Designing a minibinder for a Rhodopseudomonas response regulator receiver protein

Target sequence: MNLFEAIQRATEALAPFERLKQSKDPQILVVDDEEVHRTIICKVAARAGFVSVEAKDCGEVVRGTLLHDFHCATLDLSLGEREGTEVLLHFSICGFRAPIIILSGADIEVATKAFNLGKSLNLNMADPIAKPVDLGLLRERLTAVAEAWRAERAEATAA

Starting binder sequence: MSEEEEEEEFFDRLVDKMAELSKFEPRYFKEFRAIVRAAESLDKEERKKLFEAIDELIEEILK

Structure prediction before any mutation:
């Protein structure tokens, strides 16, 4: 039995403990190395109906995606190009299908590069938002995501 | 240490171990995630058994 089969047997043995769960509110992963910026984004997300999980670096993104399902993410490129790339690669590995909103400085080339990388990884890349972040625009975008999530959840429950 | 603190400590160590394995073998991230999520519903004794079984998997990975 190879390693993959051993892992699958362990998870199948745990399957009877799998929870039948529906989160009451959608969850957003807020990736930003600056605490003040992260806090502001989390407050906007709360107004749009999200519960936030914060991540200051790629390690915390990995830990968060082990623990939670996310229905949106913001990725602040202030992390740096290398670490932003690592986060996008990780999202691809974990099968992250929720919308990803890049928050970027004025350098359109950096934002375009990250967006294009995410698209090449088959990630669900939303239009980036340039900094300073228009909080009204962000709230509008997150509200639309939350409403879409609630609509899909309502259809799944009726089925 | 209280029983509740001991249970949280075991779960935190499991999550830390799975995060570490995810860096070492990223192609198995989904499996590591499945283990963490299943473990959330386990009691203290079941978590200990899972952690011990995972040590065998870690040894396999480190080969």
């Amino acid at each position: 039995m190879n390693l993959f089969e051993a892992i699958q047997r362990a998870t199948e043995a745990l399957a009877p403990f799998e929870r039948l769960k529906q989160s009451k509110d959608p969850q957003i992963l807020v990736v930003d190395d600056e605490e003040v910026h992260r806090t502001i984004i989390c407050k906007v997300a709360a107004r749009a109906g999200f519960v936030s999980v914060e991540a200051k670096d790629c390690g915390e993104v990995v830990r968060g995606t082990l623990l939670h399902d996310f229905h949106c993410a913001t990725l602040d490129l202030s992390l740096g190009e290398r670490e932003g790339t690592e986060v996008l690669l990780h999202f691809s590995i974990c099968g992250f299908r929720a919308p990803i909103i890049i928050l970027s400085g004025a350098d359109i080339e950096v934002a375009t590069k990250a967006f294009n990388l995410g698209k090449s990884l088959n990630l669900n890349m939303a239009d980036p938002i340039a900094k300073p972040v228009d909080l009204g625009l962000l709230r509008e975008r997150l509200t639309a995501v939350a409403e879409a999530w609630r609509a899909e959840r309502a259809e799944a429950t009726a089925a | 240490m209280s029983e509740e603190e001991e249970e949280e400590e075991f779960f935190d160590r499991l999550v830390d171990k799975m995060a570490e394995l995810s860096k070492f073998e990223p192609r198995y991230f989904k499996e590591f995630r499945a283990i963490v999520r299943a473990a959330e519903s386990l009691d203290k004794e079941e978590r200990k058994k899972l952690f011990e079984a995972i040590d065998e998997l870690i040894e396999e990975i480190l080969k």

All structures and binding effects described here are inferred by computation, not observed in experiments.

Does leucine in place of Ile61, a residue of the binder's third helix that rests on target Leu3, strengthen predicted binding? No, the mutant about matches the starting design, which remains the running best. Leucine keeps the contact, so either branched hydrocarbon seems to serve.

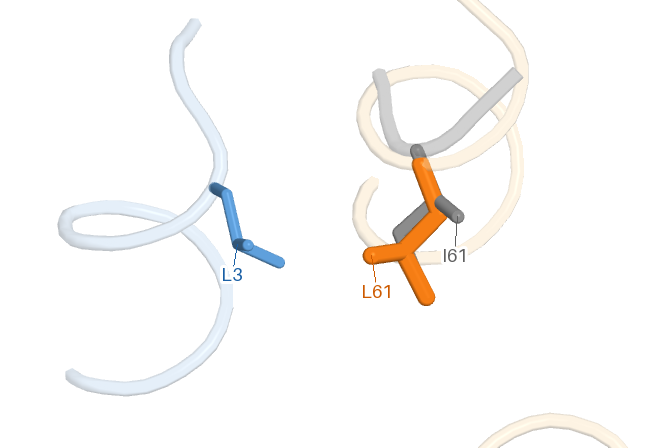
Leucine in place of Ile61 beside target Leu3, with the old side chain gray, the new one orange and target residues blue. Dashes in these pictures mark polar contacts in a single prediction; the discussion ignores those that don't recur across predictions.

The binder's second helix sets Phe29 against target Thr65, Leu66, His90 and Cys94. How does asparagine in its place alter recognition? Predicted recognition worsens sharply, and the mutant has no reliable docking position. A small polar amide probably cannot replace a broad ring on this partly greasy patch.

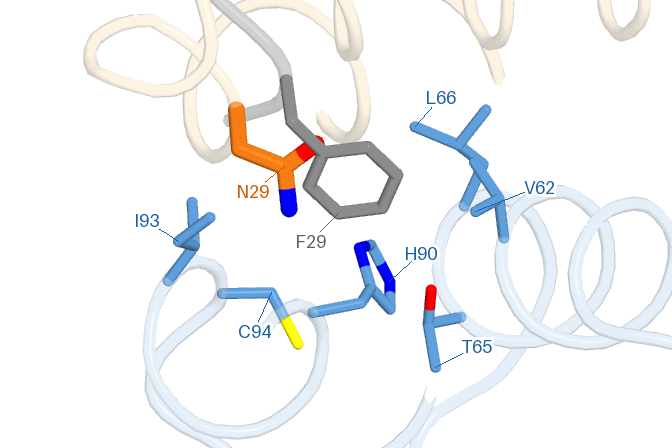
Asparagine in place of Phe29, with target Val62, Thr65, Leu66, His90, Ile93 and Cys94.

With valine in place of Ala19, a first-helix residue that only grazes target Val62 and Leu66, does the binder retain, exceed or fall short of the running best's binding? It is predicted to exceed it, and the substitution is kept. Valine settles against target Val62 and Arg63, while binder Ile35 gains contact with target Ala10. The added methyl groups likely fill space that alanine leaves empty.

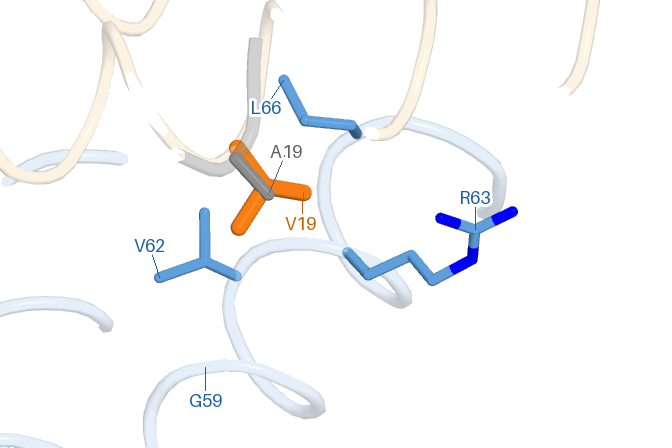
Valine in place of Ala19, with target Gly59, Val62, Arg63 and Leu66.

Arg37, in the binder's second helix, hydrogen-bonds to the target backbone at Thr65, Leu66 and His68 and forms a salt bridge with target Asp69. Does lysine in its place bring stronger binding? No, predicted binding weakens. Lysine merely brushes target Leu66 and Leu67. It keeps the charge but apparently lacks the reach and the branched, hydrogen-donating tip that this network needs.

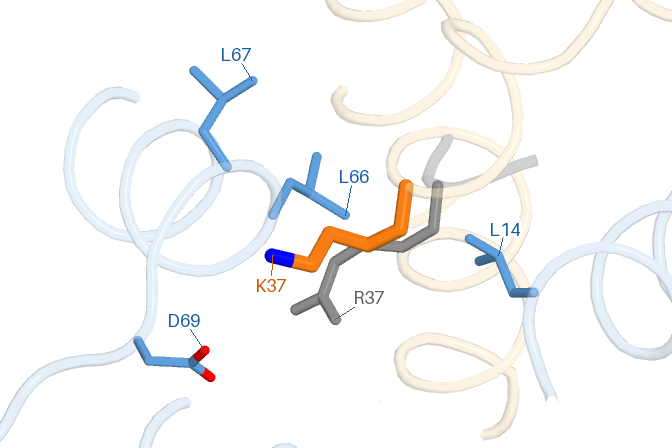
Lysine in place of Arg37, with the old binder laid onto the new pose, near target Leu14, Leu66, Leu67 and Asp69.

How does recognition change with methionine in place of Val36, a second-helix residue barely reaching target Leu66 and Leu67? It improves in the prediction, making this mutant the running best. Methionine lies against target Leu66, probably because its long, flexible chain spans the gap. Contacts shift elsewhere too: binder Met18, Val19 and Pro26 gain target Leu66, Gly59 and Ile93 respectively, while binder Ile35 loses target Ala10 and Leu14.

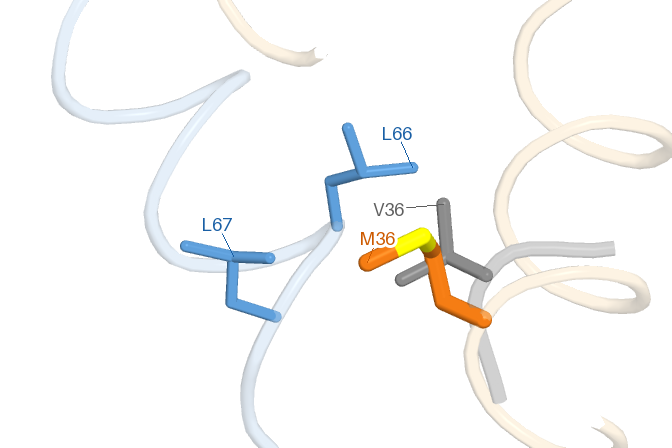
Methionine in place of Val36, with target Leu66 and Leu67.

Val15, in the binder's first helix, nestles against target Arg63 and Leu67. Does tryptophan in its place keep, surpass or fall below the running best's binding? Predicted binding falls far below it, and no convincing complex emerges. The double ring is probably too bulky for a space that valine already occupies.

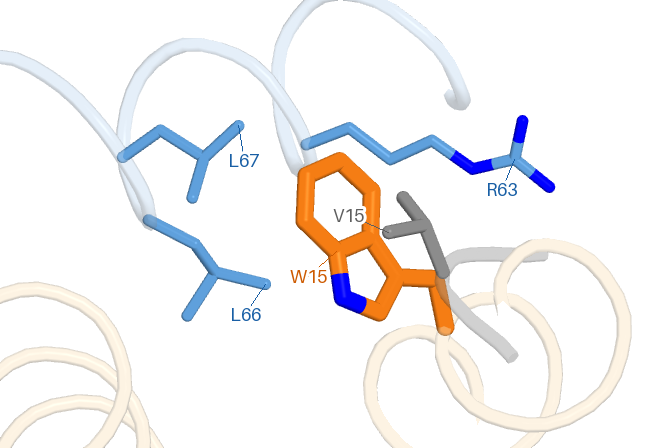
Tryptophan in place of Val15, with target Arg63, Leu66 and Leu67.

Is binding stronger with tyrosine in place of Phe32, the second-helix ring that leans on target Ile7? No, it is predicted to be much weaker. Tyrosine loses Ile7 and only skims target Leu66, and binder Met18, Val19 and Arg27 lose contacts too. The extra hydroxyl may be too long or too polar for this nonpolar spot.

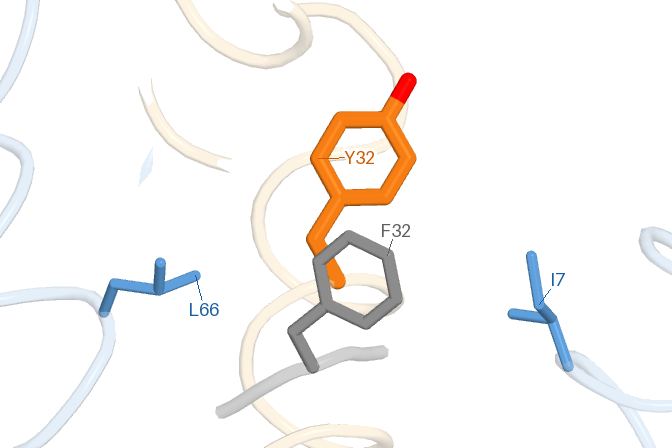
Tyrosine in place of Phe32, with target Ile7 and Leu66.

The binder's Val19 now touches target Gly59, Val62 and Arg63. What does leucine in its place do to recognition? Modelled recognition becomes far worse. Leucine trades target Gly59 for Leu66, and binder Pro26, Arg33 and Ala38 each lose a contact. Since valine beats both alanine and leucine, the site seems to have a narrow size preference, with leucine perhaps nudging the binder out of position.

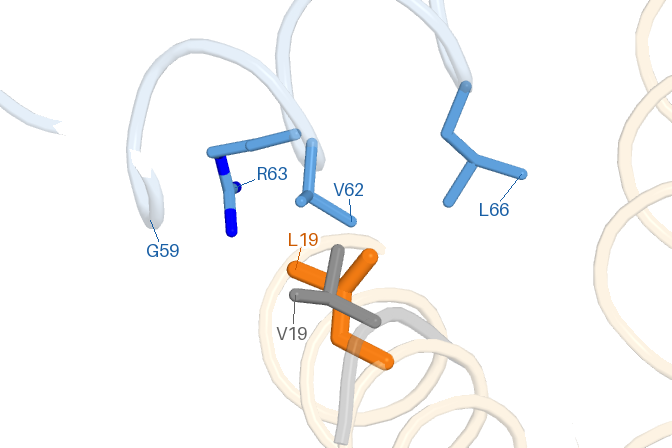
Leucine in place of Val19, with target Gly59, Val62, Arg63 and Leu66.

Does glutamate in place of Met18, a first-helix residue lying on target Leu66, retain, exceed or fall short of the running best's binding? It falls far short in the prediction. Glutamate still reaches Leu66, so the contacts alone explain little. A likely cost is pulling a charged group out of water to sit beside a hydrocarbon.

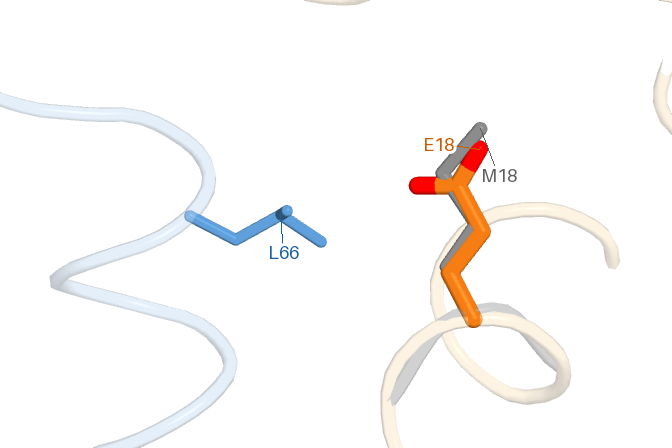
Glutamate in place of Met18, with target Leu66.

Does aspartate in place of Phe32, the binder's ring against target Ile7, tighten binding? No, computed binding weakens greatly, and the binder finds no dependable placement. Aspartate presumably both removes nonpolar bulk and brings charge into a greasy region.

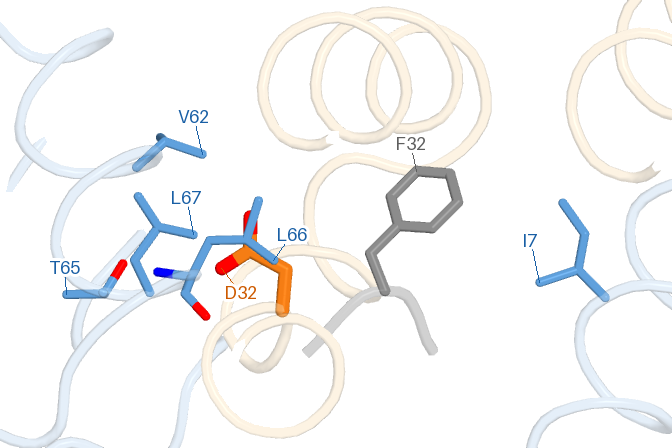
Aspartate in place of Phe32, with the mutant laid onto the earlier design's pose, near target Ile7, Val62, Thr65, Leu66 and Leu67.

How does leucine in place of that same Phe32, next to target Ile7, affect recognition? Predicted recognition worsens greatly. Leucine makes only glancing contact with target Ile7 and Leu66, and binder Leu57 also loses Ile7. Hydrophobicity alone appears insufficient: together, the substitutions here point to a need for phenylalanine's flat, wholly nonpolar ring.

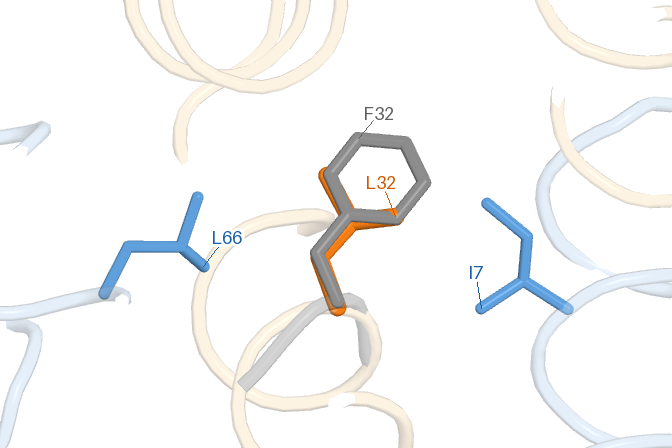
Leucine in place of Phe32, with target Ile7 and Leu66.

Arg33, in the binder's second helix, hydrogen-bonds to the target backbone at Thr65 and Cys94 and pairs with target Asp69. Does lysine in its place match, exceed or trail the running best's binding? It is predicted to exceed it, and the substitution is carried forward. Lysine keeps the salt bridge, rests on target Leu66 and bonds to the target backbone at Thr65, Leu66 and His68. Its compact tip may suit this cluster of carbonyl oxygens, outweighing the loss of the Cys94 bond and of a salt bridge between binder Glu40 and target Lys21.

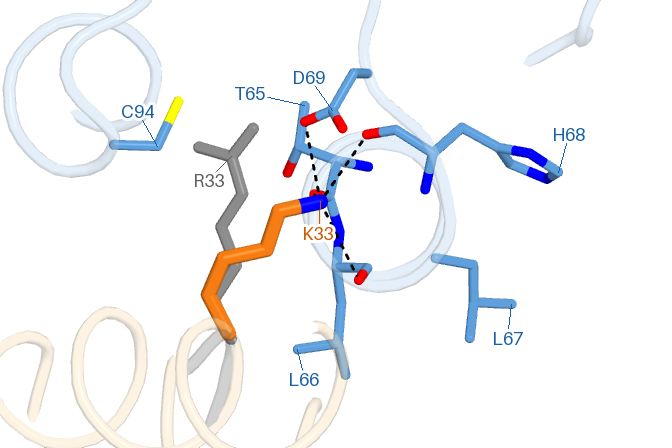
Lysine in place of Arg33, with target Thr65, Leu66, Leu67, His68, Asp69 and Cys94.

Does phenylalanine in place of Leu57, a third-helix residue touching target Ile7, bring stronger binding? No, predicted binding drops steeply. The ring meets target Leu3 instead, binder Ile35 picks up Ile7, and binder Phe29 loses target Ile93. The larger side chain may force the binder to sit differently.

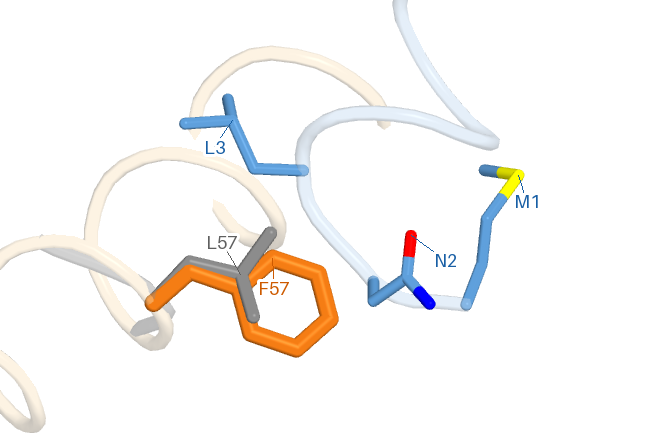
Phenylalanine in place of Leu57, with the old binder laid onto the new pose, near target Met1, Asn2 and Leu3.

Ala38, in the binder's second helix, sits against target Leu14 and Phe17. How does isoleucine in its place alter recognition? Predicted recognition is essentially unchanged, so alanine stays. Isoleucine keeps Leu14 but loses Phe17, suggesting that extra bulk is tolerated without adding useful contact.

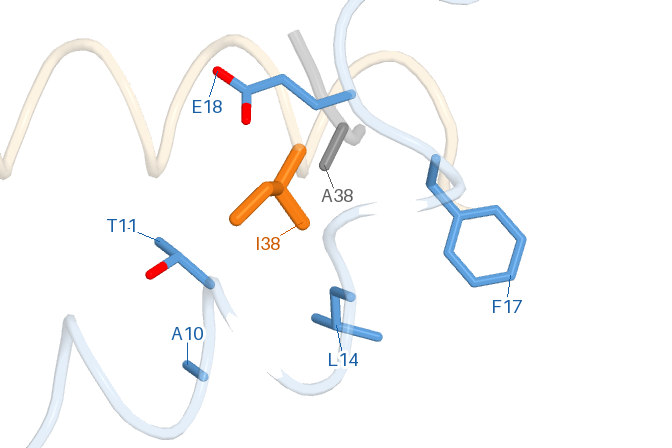
Isoleucine in place of Ala38, with target Ala10, Thr11, Leu14, Phe17 and Glu18.

With isoleucine in place of Met36, which rests on target Leu66, does the binder equal, exceed or fall short of the running best's binding? It is expected to fall far short. Isoleucine still touches Leu66, but binder Met18, Lys23 and Phe29 lose target Leu66, Gly59 and Val62 respectively. Like valine, isoleucine branches close to the backbone, a shape that seems to fit worse here than methionine's slender chain.

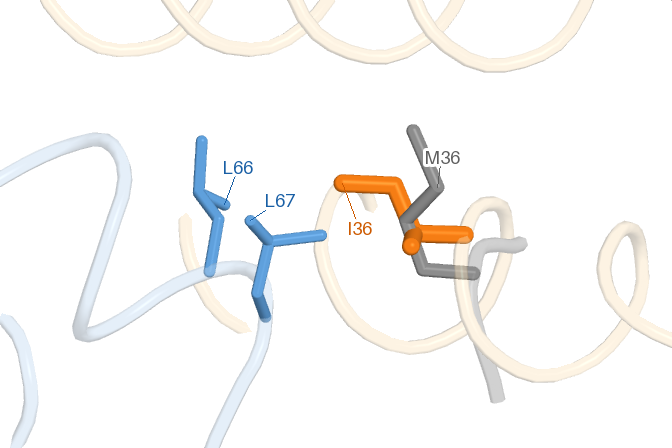
Isoleucine in place of Met36, with target Leu66 and Leu67.

Lys23, in the binder's first helix, lies against target Gly59. Does methionine in its place strengthen binding? No, predicted binding about equals that of the running best, and lysine stays. Methionine adds target Cys58 while binder Phe29 loses target Ile93. These changes may cancel, and the charge appears dispensable.

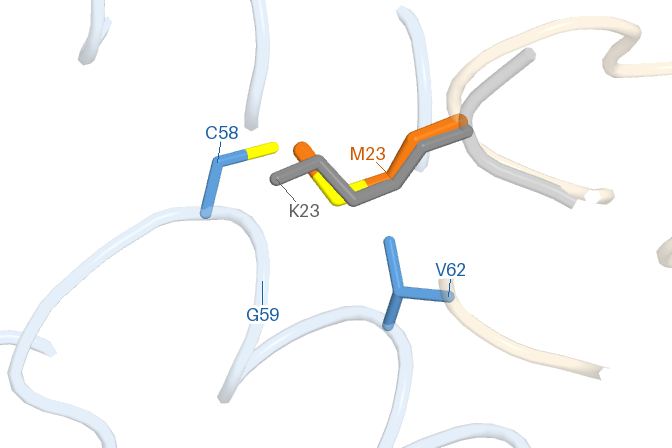
Methionine in place of Lys23, with target Cys58, Gly59 and Val62.

What happens to recognition with glycine in place of Ala39, a second-helix residue with no lasting target contact? It worsens in the prediction. Glycine makes no steady contact either, though binder Phe29 loses target Ile93. The effect is probably indirect, since glycine tends to destabilise helices.

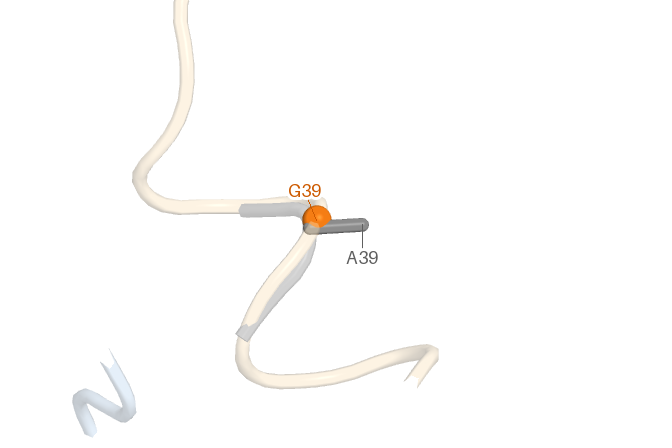
Glycine in place of Ala39, with no target residue close enough to be drawn.

The best design overall carries valine in place of Ala19, methionine in place of Val36 and lysine in place of Arg33. It has a confidently modelled interface and is predicted to bind far better than the starting design.

Final binder sequence: MSEEEEEEEFFDRLVDKMVELSKFEPRYFKEFKAIMRAAESLDKEERKKLFEAIDELIEEILK

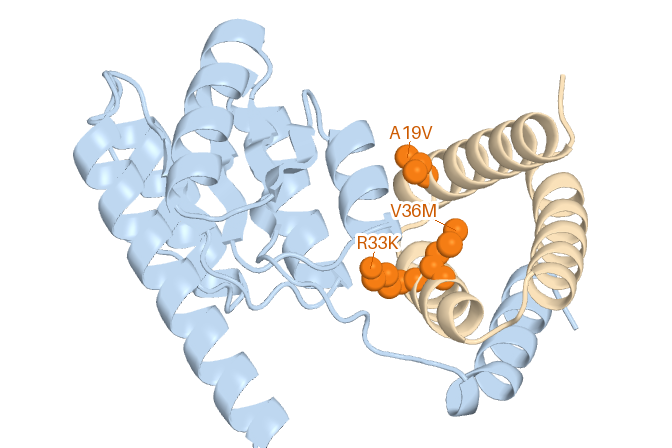
The whole final complex, with the target pale blue, the binder pale orange and side chains that differ from the start as orange spheres.

For this target, the predictions favor closely fitted nonpolar side chains over the stretch from target Gly59 to Leu67. That means compact valines at binder positions 15 and 19, flexible methionines at 18 and 36, and phenylalanine at 29, reaching across to target His90, Ile93 and Cys94. Against target Ile7, they favor phenylalanine at binder position 32 and leucine at 57. Binder positions 23, 38 and 61 appear more forgiving.

Near target Asp69, the predictions favor positive residues chosen position by position: lysine at binder position 33, where it also engages the target backbone, and arginine at 37. The binder's Asp12 and Asp16 pair with target Arg63 in the model, though their contribution is untested. The predictions disfavor polar or charged groups at binder positions 18, 29 and 32, excess bulk at 15, 19 and 57, branching near the backbone at 36, and glycine at 39 within the second helix.